# Nanobody substitutions against a KTSC domain-containing protein

The target was a KTSC domain-containing protein from Enterobacterales.

Target sequence: MQRQQVSSSRIDSIGYDPQTHTLEIAFHNKDIYQYVGVPESIYKKFISDSVVSKGRFFDGVIKDKFLCRKNK

Starting nanobody, numbered sequentially rather than by an antibody scheme: EVQLVESGGGLVQPGGSLRLSCAASGFPIKRNTMSWVRQAPGKGLEWIGRIHKYGSTWYNPSLKSLVTISRDNSKNTLYLQMNSLRAEDTATYYCATKLRGPDGKIRTYWGQGTTVTVSS

Folding the sequences together gives this model.
Amino acid sequence: MQRQQVSSSRIDSIGYDPQTHTLEIAFHNKDIYQYVGVPESIYKKFISDSVVSKGRFFDGVIKDKFLCRKNK
Amino acid sequence: EVQLVESGGGLVQPGGSLRLSCAASGFPIKRNTMSWVRQAPGKGLEWIGRIHKYGSTWYNPSLKSLVTISRDNSKNTLYLQMNSLRAEDTATYYCATKLRGPDGKIRTYWGQGTTVTVSS
Repeated sequence: MQRQQVSSSRIDSIGYDPQTHTLEIAFHNKDIYQYVGVPESIYKKFISDSVVSKGRFFDGVIKDKFLCRKNK
Repeated sequence: EVQLVESGGGLVQPGGSLRLSCAASGFPIKRNTMSWVRQAPGKGLEWIGRIHKYGSTWYNPSLKSLVTISRDNSKNTLYLQMNSLRAEDTATYYCATKLRGPDGKIRTYWGQGTTVTVSS
């Protein structure tokens, strides 16, 4: 999955596959996680300019809301 | 100990039907949202759907006409009914849930998966 770089103290890059509804997040500590069943509208909001803090959006909207699996 | 064990996978012909089971232990499924997820060979994870703790179901719109999720709370078992199967439904099928672990953190627990092969 291809990811775009973002400006964040925790998040390095964010990617999304609309066919599988899978969001992938690479963190600066090198961890990569996949989040399952994420609507495309949430991804589009996440990467939009209206979200100033990617880390706070992740904590409030993504974290603990979607099934996840750590990727290698 | 939390454990999820999927079963019922195997070889099935195109157009066929199959019911998968997920036997849960260490927690009551009636109090938790339970999900099905699949992974085709060489592909990423794909969400199939979930059954909420109160019994309502939600599905990936692309799969909604092909799948039905149900449960038997007395057997602590989750089910996935699949109909009109096609070659592209060949995948490993997992059940999963989010639970608070012994350390107080919420984690996703995954089964080992059961493999469905759709081939003539």

All structures and outcomes below were predicted by a structural model and have not been checked by experiment.

## S to Y at position 35

The first variant put a large aromatic side chain in place of the binder's S35, a CDR1 residue that only grazed the target's L67. Predicted binding was reduced relative to the starting design. The variant could not be placed reliably on the target, so there were no new contacts to interpret, though tyrosine may have been too bulky here. S35 was kept.

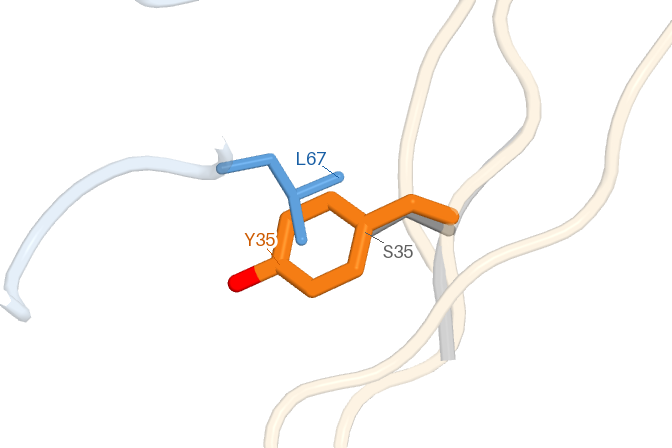
S to Y at position 35, with the old side chain in gray, the new one in orange and the target's L67 in blue. Here and below, any dashes link polar atoms that lie close in one sampled model; the text follows the consensus of the predictions, so the two can differ.

## K to F at position 98

In CDR3, K98 hydrogen-bonded to the backbone of the target's D64 and rested against L67. With phenylalanine there, predicted binding was essentially unchanged. The ring lay along the target's D64, K65, F66 and L67. Elsewhere, the binder's L45 gained a backbone hydrogen bond to target Q34, and the binder's Y94 met target R69, which lost its hydrogen bond to binder Q39. Broader packing may have just offset the lost polar contacts, and the substitution was not kept.

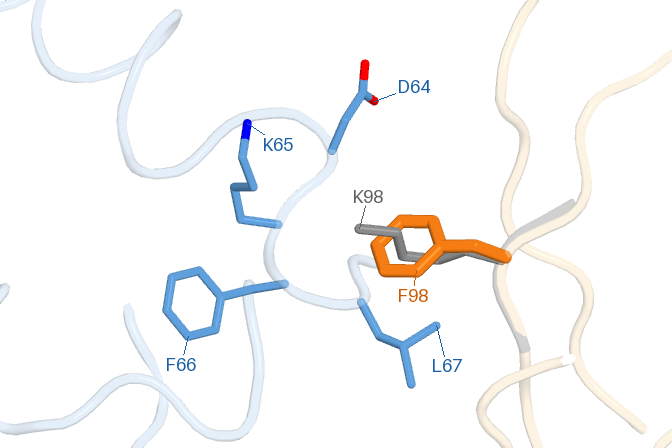
K to F at position 98, with the target's D64, K65, F66 and L67.

## K to E at position 98

The same lysine, with its contacts to the target's D64 and L67, was changed to glutamate, reversing its charge. This variant underperformed the starting design in silico. No dependable binding arrangement emerged for it. A carboxylate would plausibly be unwelcome between the acidic D64 and the nonpolar L67, and the starting design remained the best so far.

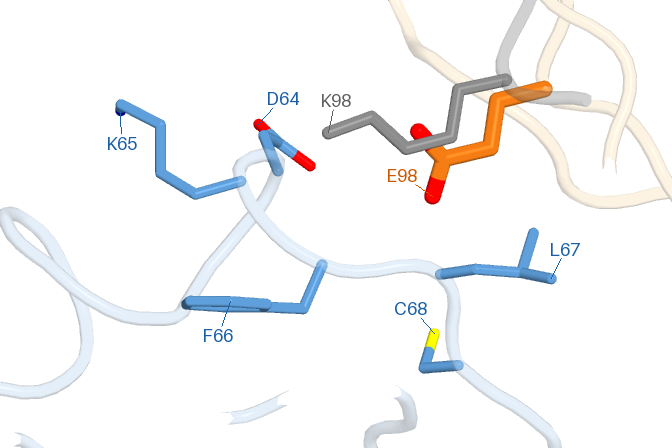
K to E at position 98, with target residues D64 through C68.

## K to V at position 98 and T to W at position 108

Both original CDR3 residues touched the target's L67 and hydrogen-bonded to the target backbone, K98 at D64 and T108 at C68. The double variant was predicted to bind worse than the starting design. V98 reached only L67, while W108 lay against D64, L67 and C68 and hydrogen-bonded to the backbone of F66. The binder's W47 and N60 also gained hydrogen bonds to the target backbone at T20 and Q19, respectively. Valine may have been too short or tryptophan too large, but their effects could not be separated, and both were dropped.

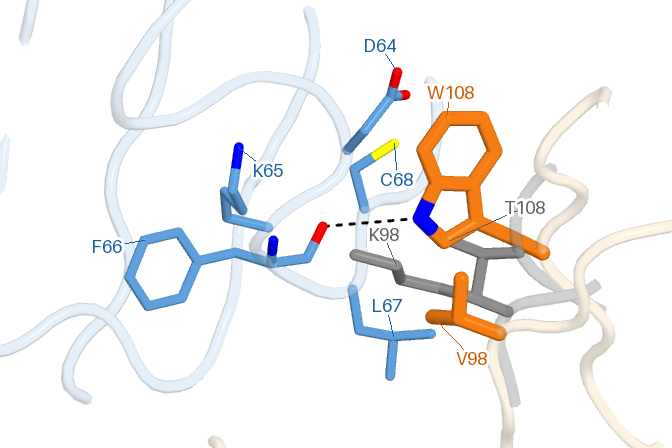
K to V at position 98 and T to W at position 108, with target residues D64 through C68.

## A to I at position 96 and I to Y at position 106

This variant enlarged two CDR3 residues: A96, which sat against the target's L67, and I106, which brushed its D64. Predicted binding was greatly reduced, and the model found no trustworthy placement for the nanobody. Crowding of L67 by the branched isoleucine was one possible cause, although the tyrosine could also have been responsible. Neither was carried forward.

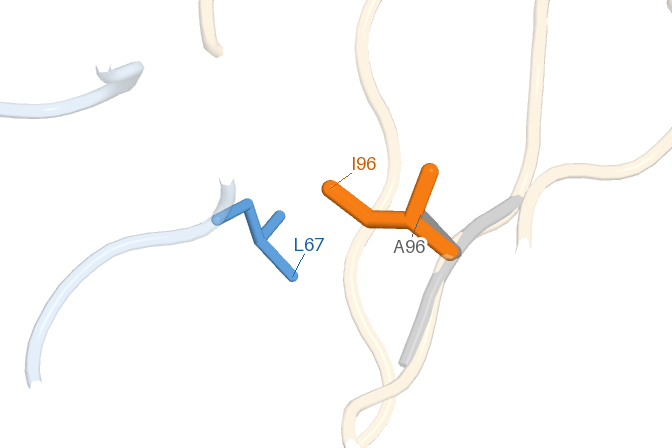
A to I at position 96 beside the target's L67, with the variant laid onto the earlier design's pose.

## K to M at position 98

Methionine offered a flexible chain much like that of K98, without the charged tip that bonded to the backbone of the target's D64. The variant outperformed the starting design in silico. M98 packed along the target's D64, K65, F66 and L67, and the binder's L45 gained a backbone hydrogen bond to target Q34. Phenylalanine had reached the same residues without benefit, which suggested that a slender, pliable, nonpolar chain fitted this loop more closely than a rigid ring. This became the best design so far.

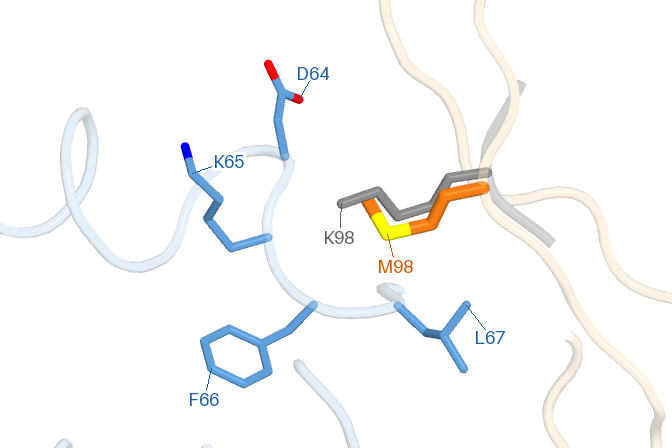
K to M at position 98, with the target's D64, K65, F66 and L67.

## M to H at position 98

The new M98, lying along the target loop from D64 to L67, was exchanged for histidine. Predicted binding was reduced against the best design so far. H98 touched the same residues and even added a hydrogen bond to the backbone of target F66. That bond probably did not repay the cost of burying a stiff, polar ring, and methionine stayed.

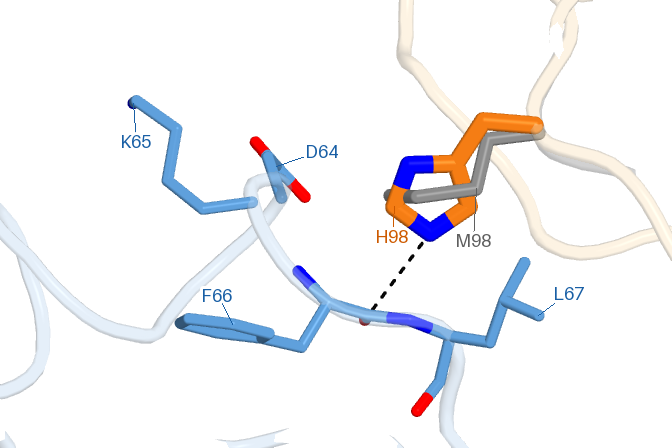
M to H at position 98, with target residues D64 through L67.

## S to R at position 35

The binder's S35, in marginal contact with the target's L67, was replaced by a long, positively charged arginine. The variant was predicted to bind far worse. R35 pressed against L67, and the binder's T108 lost its hydrogen bond to the backbone of target C68. Together with the tyrosine result, this suggested little room at position 35, with a charge beside leucine perhaps adding to the cost. Serine was retained.

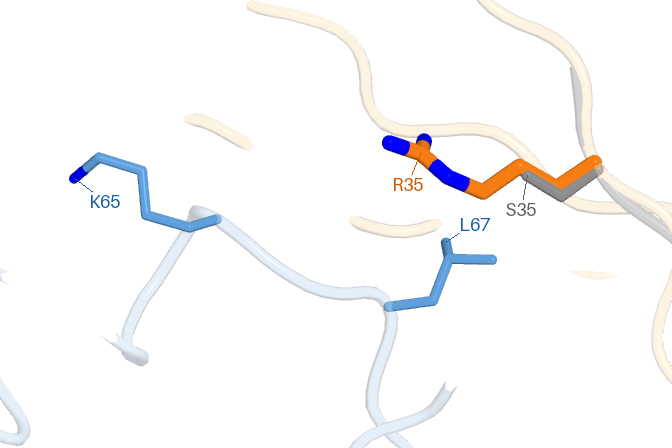
S to R at position 35, with the target's K65 and L67.

## T to Y at position 97

T97 in CDR3 made only glancing contact with the target's L67. With tyrosine in its place, the variant underperformed in silico and was set aside. Y97 was just as peripheral to L67, so the contacts did not explain the loss. An effect on the shape of CDR3 itself was possible.

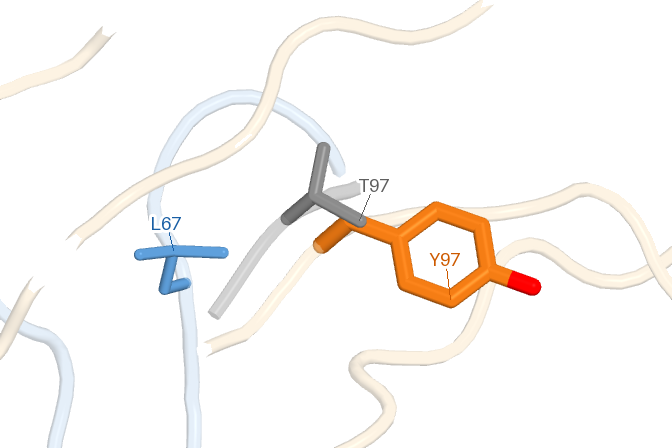
T to Y at position 97, with the target's L67.

## K to S at position 30

K30 in CDR1 had no lasting contact with the target. Changing it to serine left predicted binding about the same. S30 also stayed clear of the target, which probably explained why the lost length and charge mattered little. The substitution was not kept.

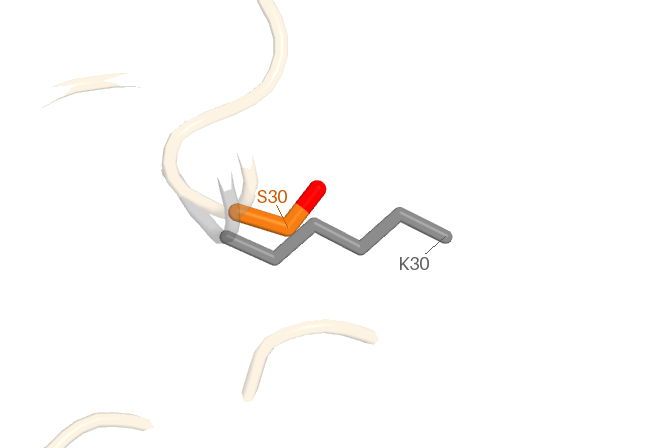
K to S at position 30, with no target residue near enough to be drawn.

## M to W at position 98

Tryptophan, the largest side chain, replaced M98 where it met the target's D64, K65, F66 and L67. Predicted binding was sharply reduced. W98 still touched that whole stretch, but the hydrogen bond from binder T108 to the backbone of target C68 disappeared. The double ring may have wedged the neighboring surfaces apart, so that touching the same residues no longer meant fitting them. M98 remained.

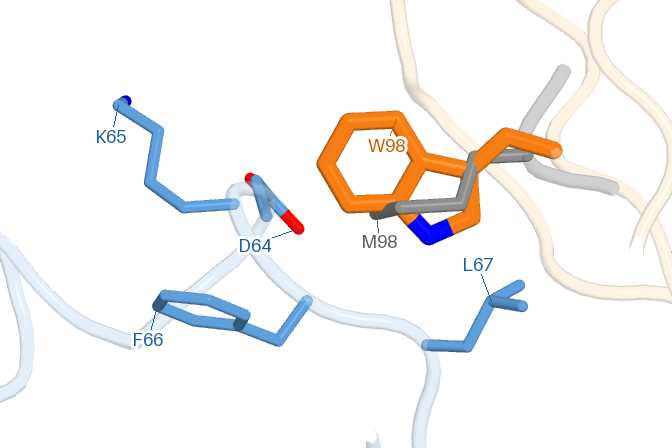
M to W at position 98, with target residues D64 through L67.

## I to L at position 106 and T to V at position 108

In the best design so far, I106 rested on the target's D64, while T108 touched its L67 and hydrogen-bonded to the backbone of its C68. After these size-preserving substitutions, predicted binding was roughly unchanged. L106 still met D64 and V108 still met L67, but valine had no hydroxyl for the bond to C68.

Elsewhere, the binder's W47 and P61 gained contact with target H21, and its S62 hydrogen-bonded to the backbone of target Q19. Binder Q39 lost its bond to target R69, and M98 no longer reached target K65. Gains and losses appeared to cancel, so the threonine's hydrogen bond did not seem indispensable. Neither substitution was adopted.

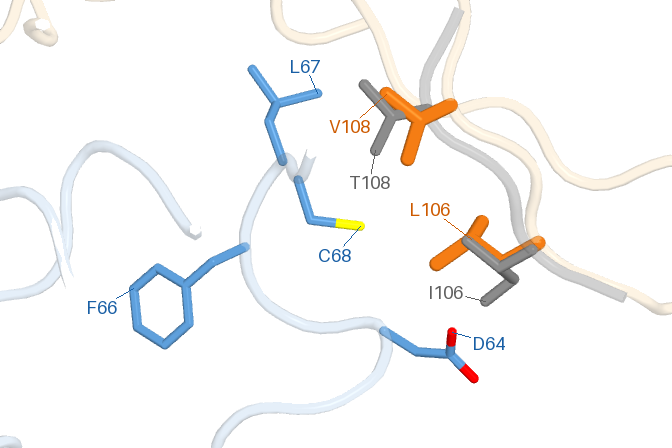
I to L at position 106 and T to V at position 108, with the target's D64, F66, L67 and C68.

## T to H at position 108

T108, with its contacts to the target's L67 and the C68 backbone, was next changed on its own to histidine. Predicted binding was greatly improved. H108 preserved the bond to the C68 backbone, packed against L67 and C68, and added a hydrogen bond to target D64. The binder's W47 and P61 again met target H21, and S62 again bonded to the backbone of target Q19.

Those framework contacts had also appeared in the preceding variant without a net benefit, so the histidine's own interactions were the likelier cause. With two ring nitrogens, it could plausibly bridge an acidic side chain and the target backbone while covering L67. This became the best design so far, carrying M98 and H108.

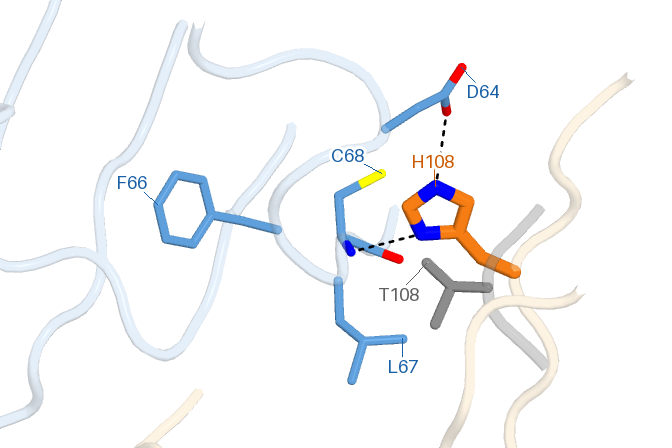
T to H at position 108, with the target's D64, F66, L67 and C68.

## R to K at position 50 and I to M at position 106

R50 in CDR2 lightly touched the target's G37, and I106 lay against its D64. The variant with both substitutions performed about as well in silico as the best design so far. K50 had no persistent target contact, M106 kept the contact with D64, and target R69 lost both its hydrogen bond to binder Q39 and its packing with binder L45. These contacts apparently contributed little on balance. The pair was not carried forward.

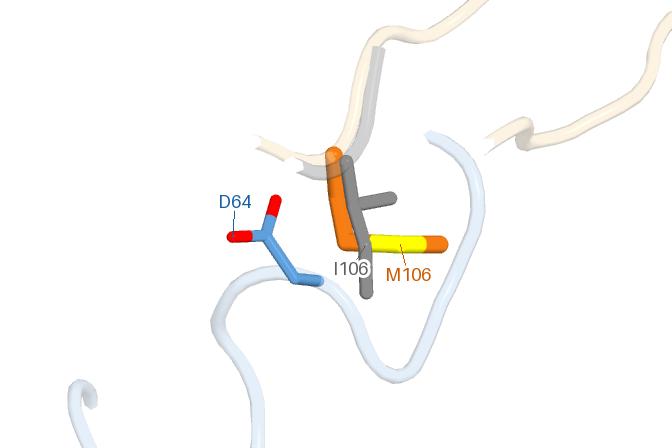
I to M at position 106, with the target's D64.

## P to T at position 28

P28 in CDR1, which did not engage the target, was replaced by threonine. Predicted binding was effectively unchanged. T28 formed no stable contact either, and the rigidity of proline seemed unimportant to the interface here. P28 was left in place.

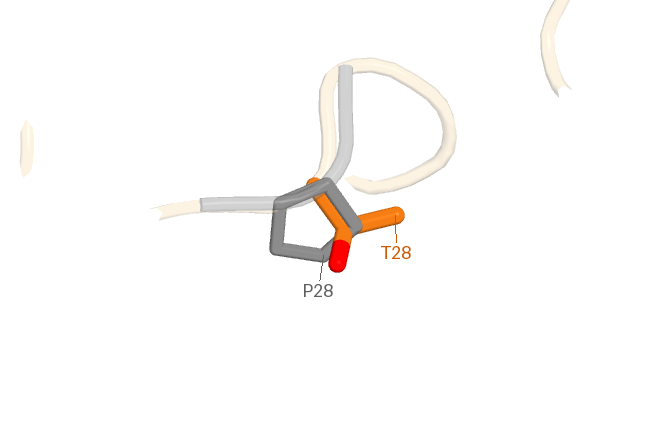
P to T at position 28, with no target residue close enough to be drawn.

## W to E at position 58 and G to D at position 101

Acidic residues replaced W58 in CDR2 and G101 in CDR3, neither of which touched the target consistently. The variant was predicted to bind better. E58 and D101 made no regular target contact themselves, but the binder's R50 gained a hydrogen bond to the backbone of target G37. The effect was probably indirect, perhaps through the positioning of R50, loop shape or overall charge, and could not be assigned to either substitution alone. Both were kept in the best design so far.

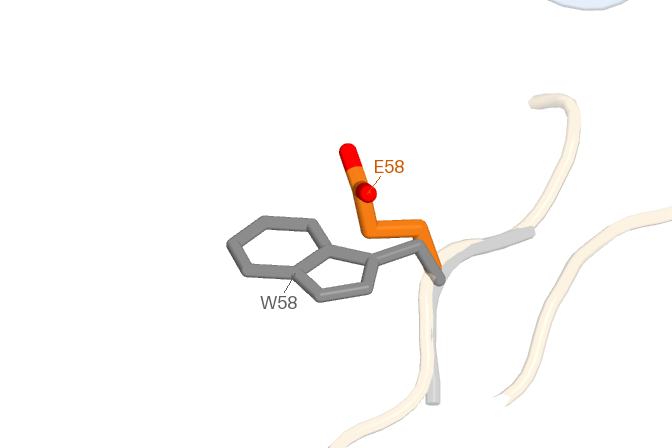
W to E at position 58, with no target residue within drawing range.

## M to L at position 98

M98, still packed along the target from D64 to L67, was changed to leucine, which is similar in size but branched. Predicted binding stayed about the same. L98 touched K65, F66 and L67 but not D64, and target R69 lost its contacts with the binder's Q39 and L45. A medium-sized, nonpolar chain seemed to matter more than methionine specifically. M98 was retained.

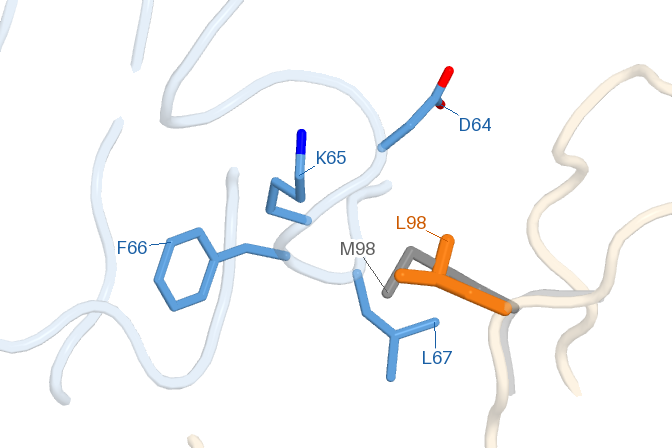
M to L at position 98, with the target's D64, K65, F66 and L67.

## The final design and what the target favored

The best design overall combined W to E at position 58, K to M at position 98, G to D at position 101 and T to H at position 108. It was predicted to bind far better than the starting design, and its interface was modelled with confidence.

Final sequence: EVQLVESGGGLVQPGGSLRLSCAASGFPIKRNTMSWVRQAPGKGLEWIGRIHKYGSTEYNPSLKSLVTISRDNSKNTLYLQMNSLRAEDTATYYCATMLRDPDGKIRHYWGQGTTVTVSS

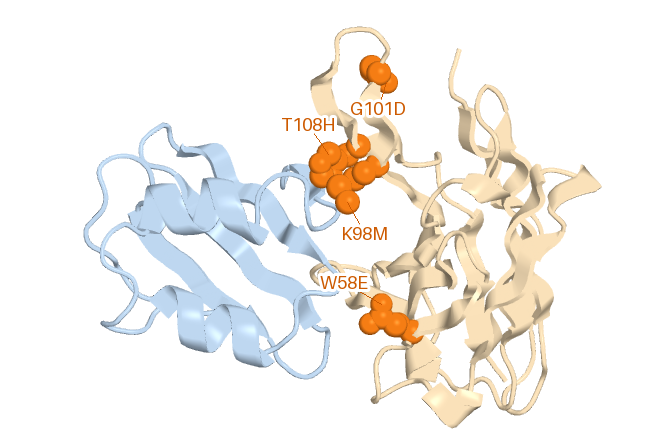
The whole final complex, with the target in pale blue, the binder in pale orange and the side chains that differ from the start as orange spheres.

The nanobody's framework carried much of the modelled interface. Its V37, L45 and W47 covered the target's V36, while L45, W47, N60 and S62 made hydrogen bonds involving backbone atoms with target Q19, T20, T22 and Q34. The binder's W110 lay across target L67, C68 and R69. These framework positions were never varied, so their preferences remained untested.

The clearest preferences arose where CDR3 met the target from D64 to C68. The predictions favored a medium-sized, nonpolar side chain at binder position 98, either methionine or leucine, and a histidine at position 108 that could hydrogen-bond to both D64 and the C68 backbone. They also favored the acidic pair at positions 58 and 101. Positions 28 and 30 tolerated the substitutions tried, and position 106 accepted leucine or methionine in paired variants.

The predictions argued against charged or ring-bearing side chains at position 98, particularly glutamate and tryptophan. They also favored keeping the binder's S35, T97 and, less certainly, A96 small, since every variant that added bulk at these positions around the target's L67 underperformed in silico.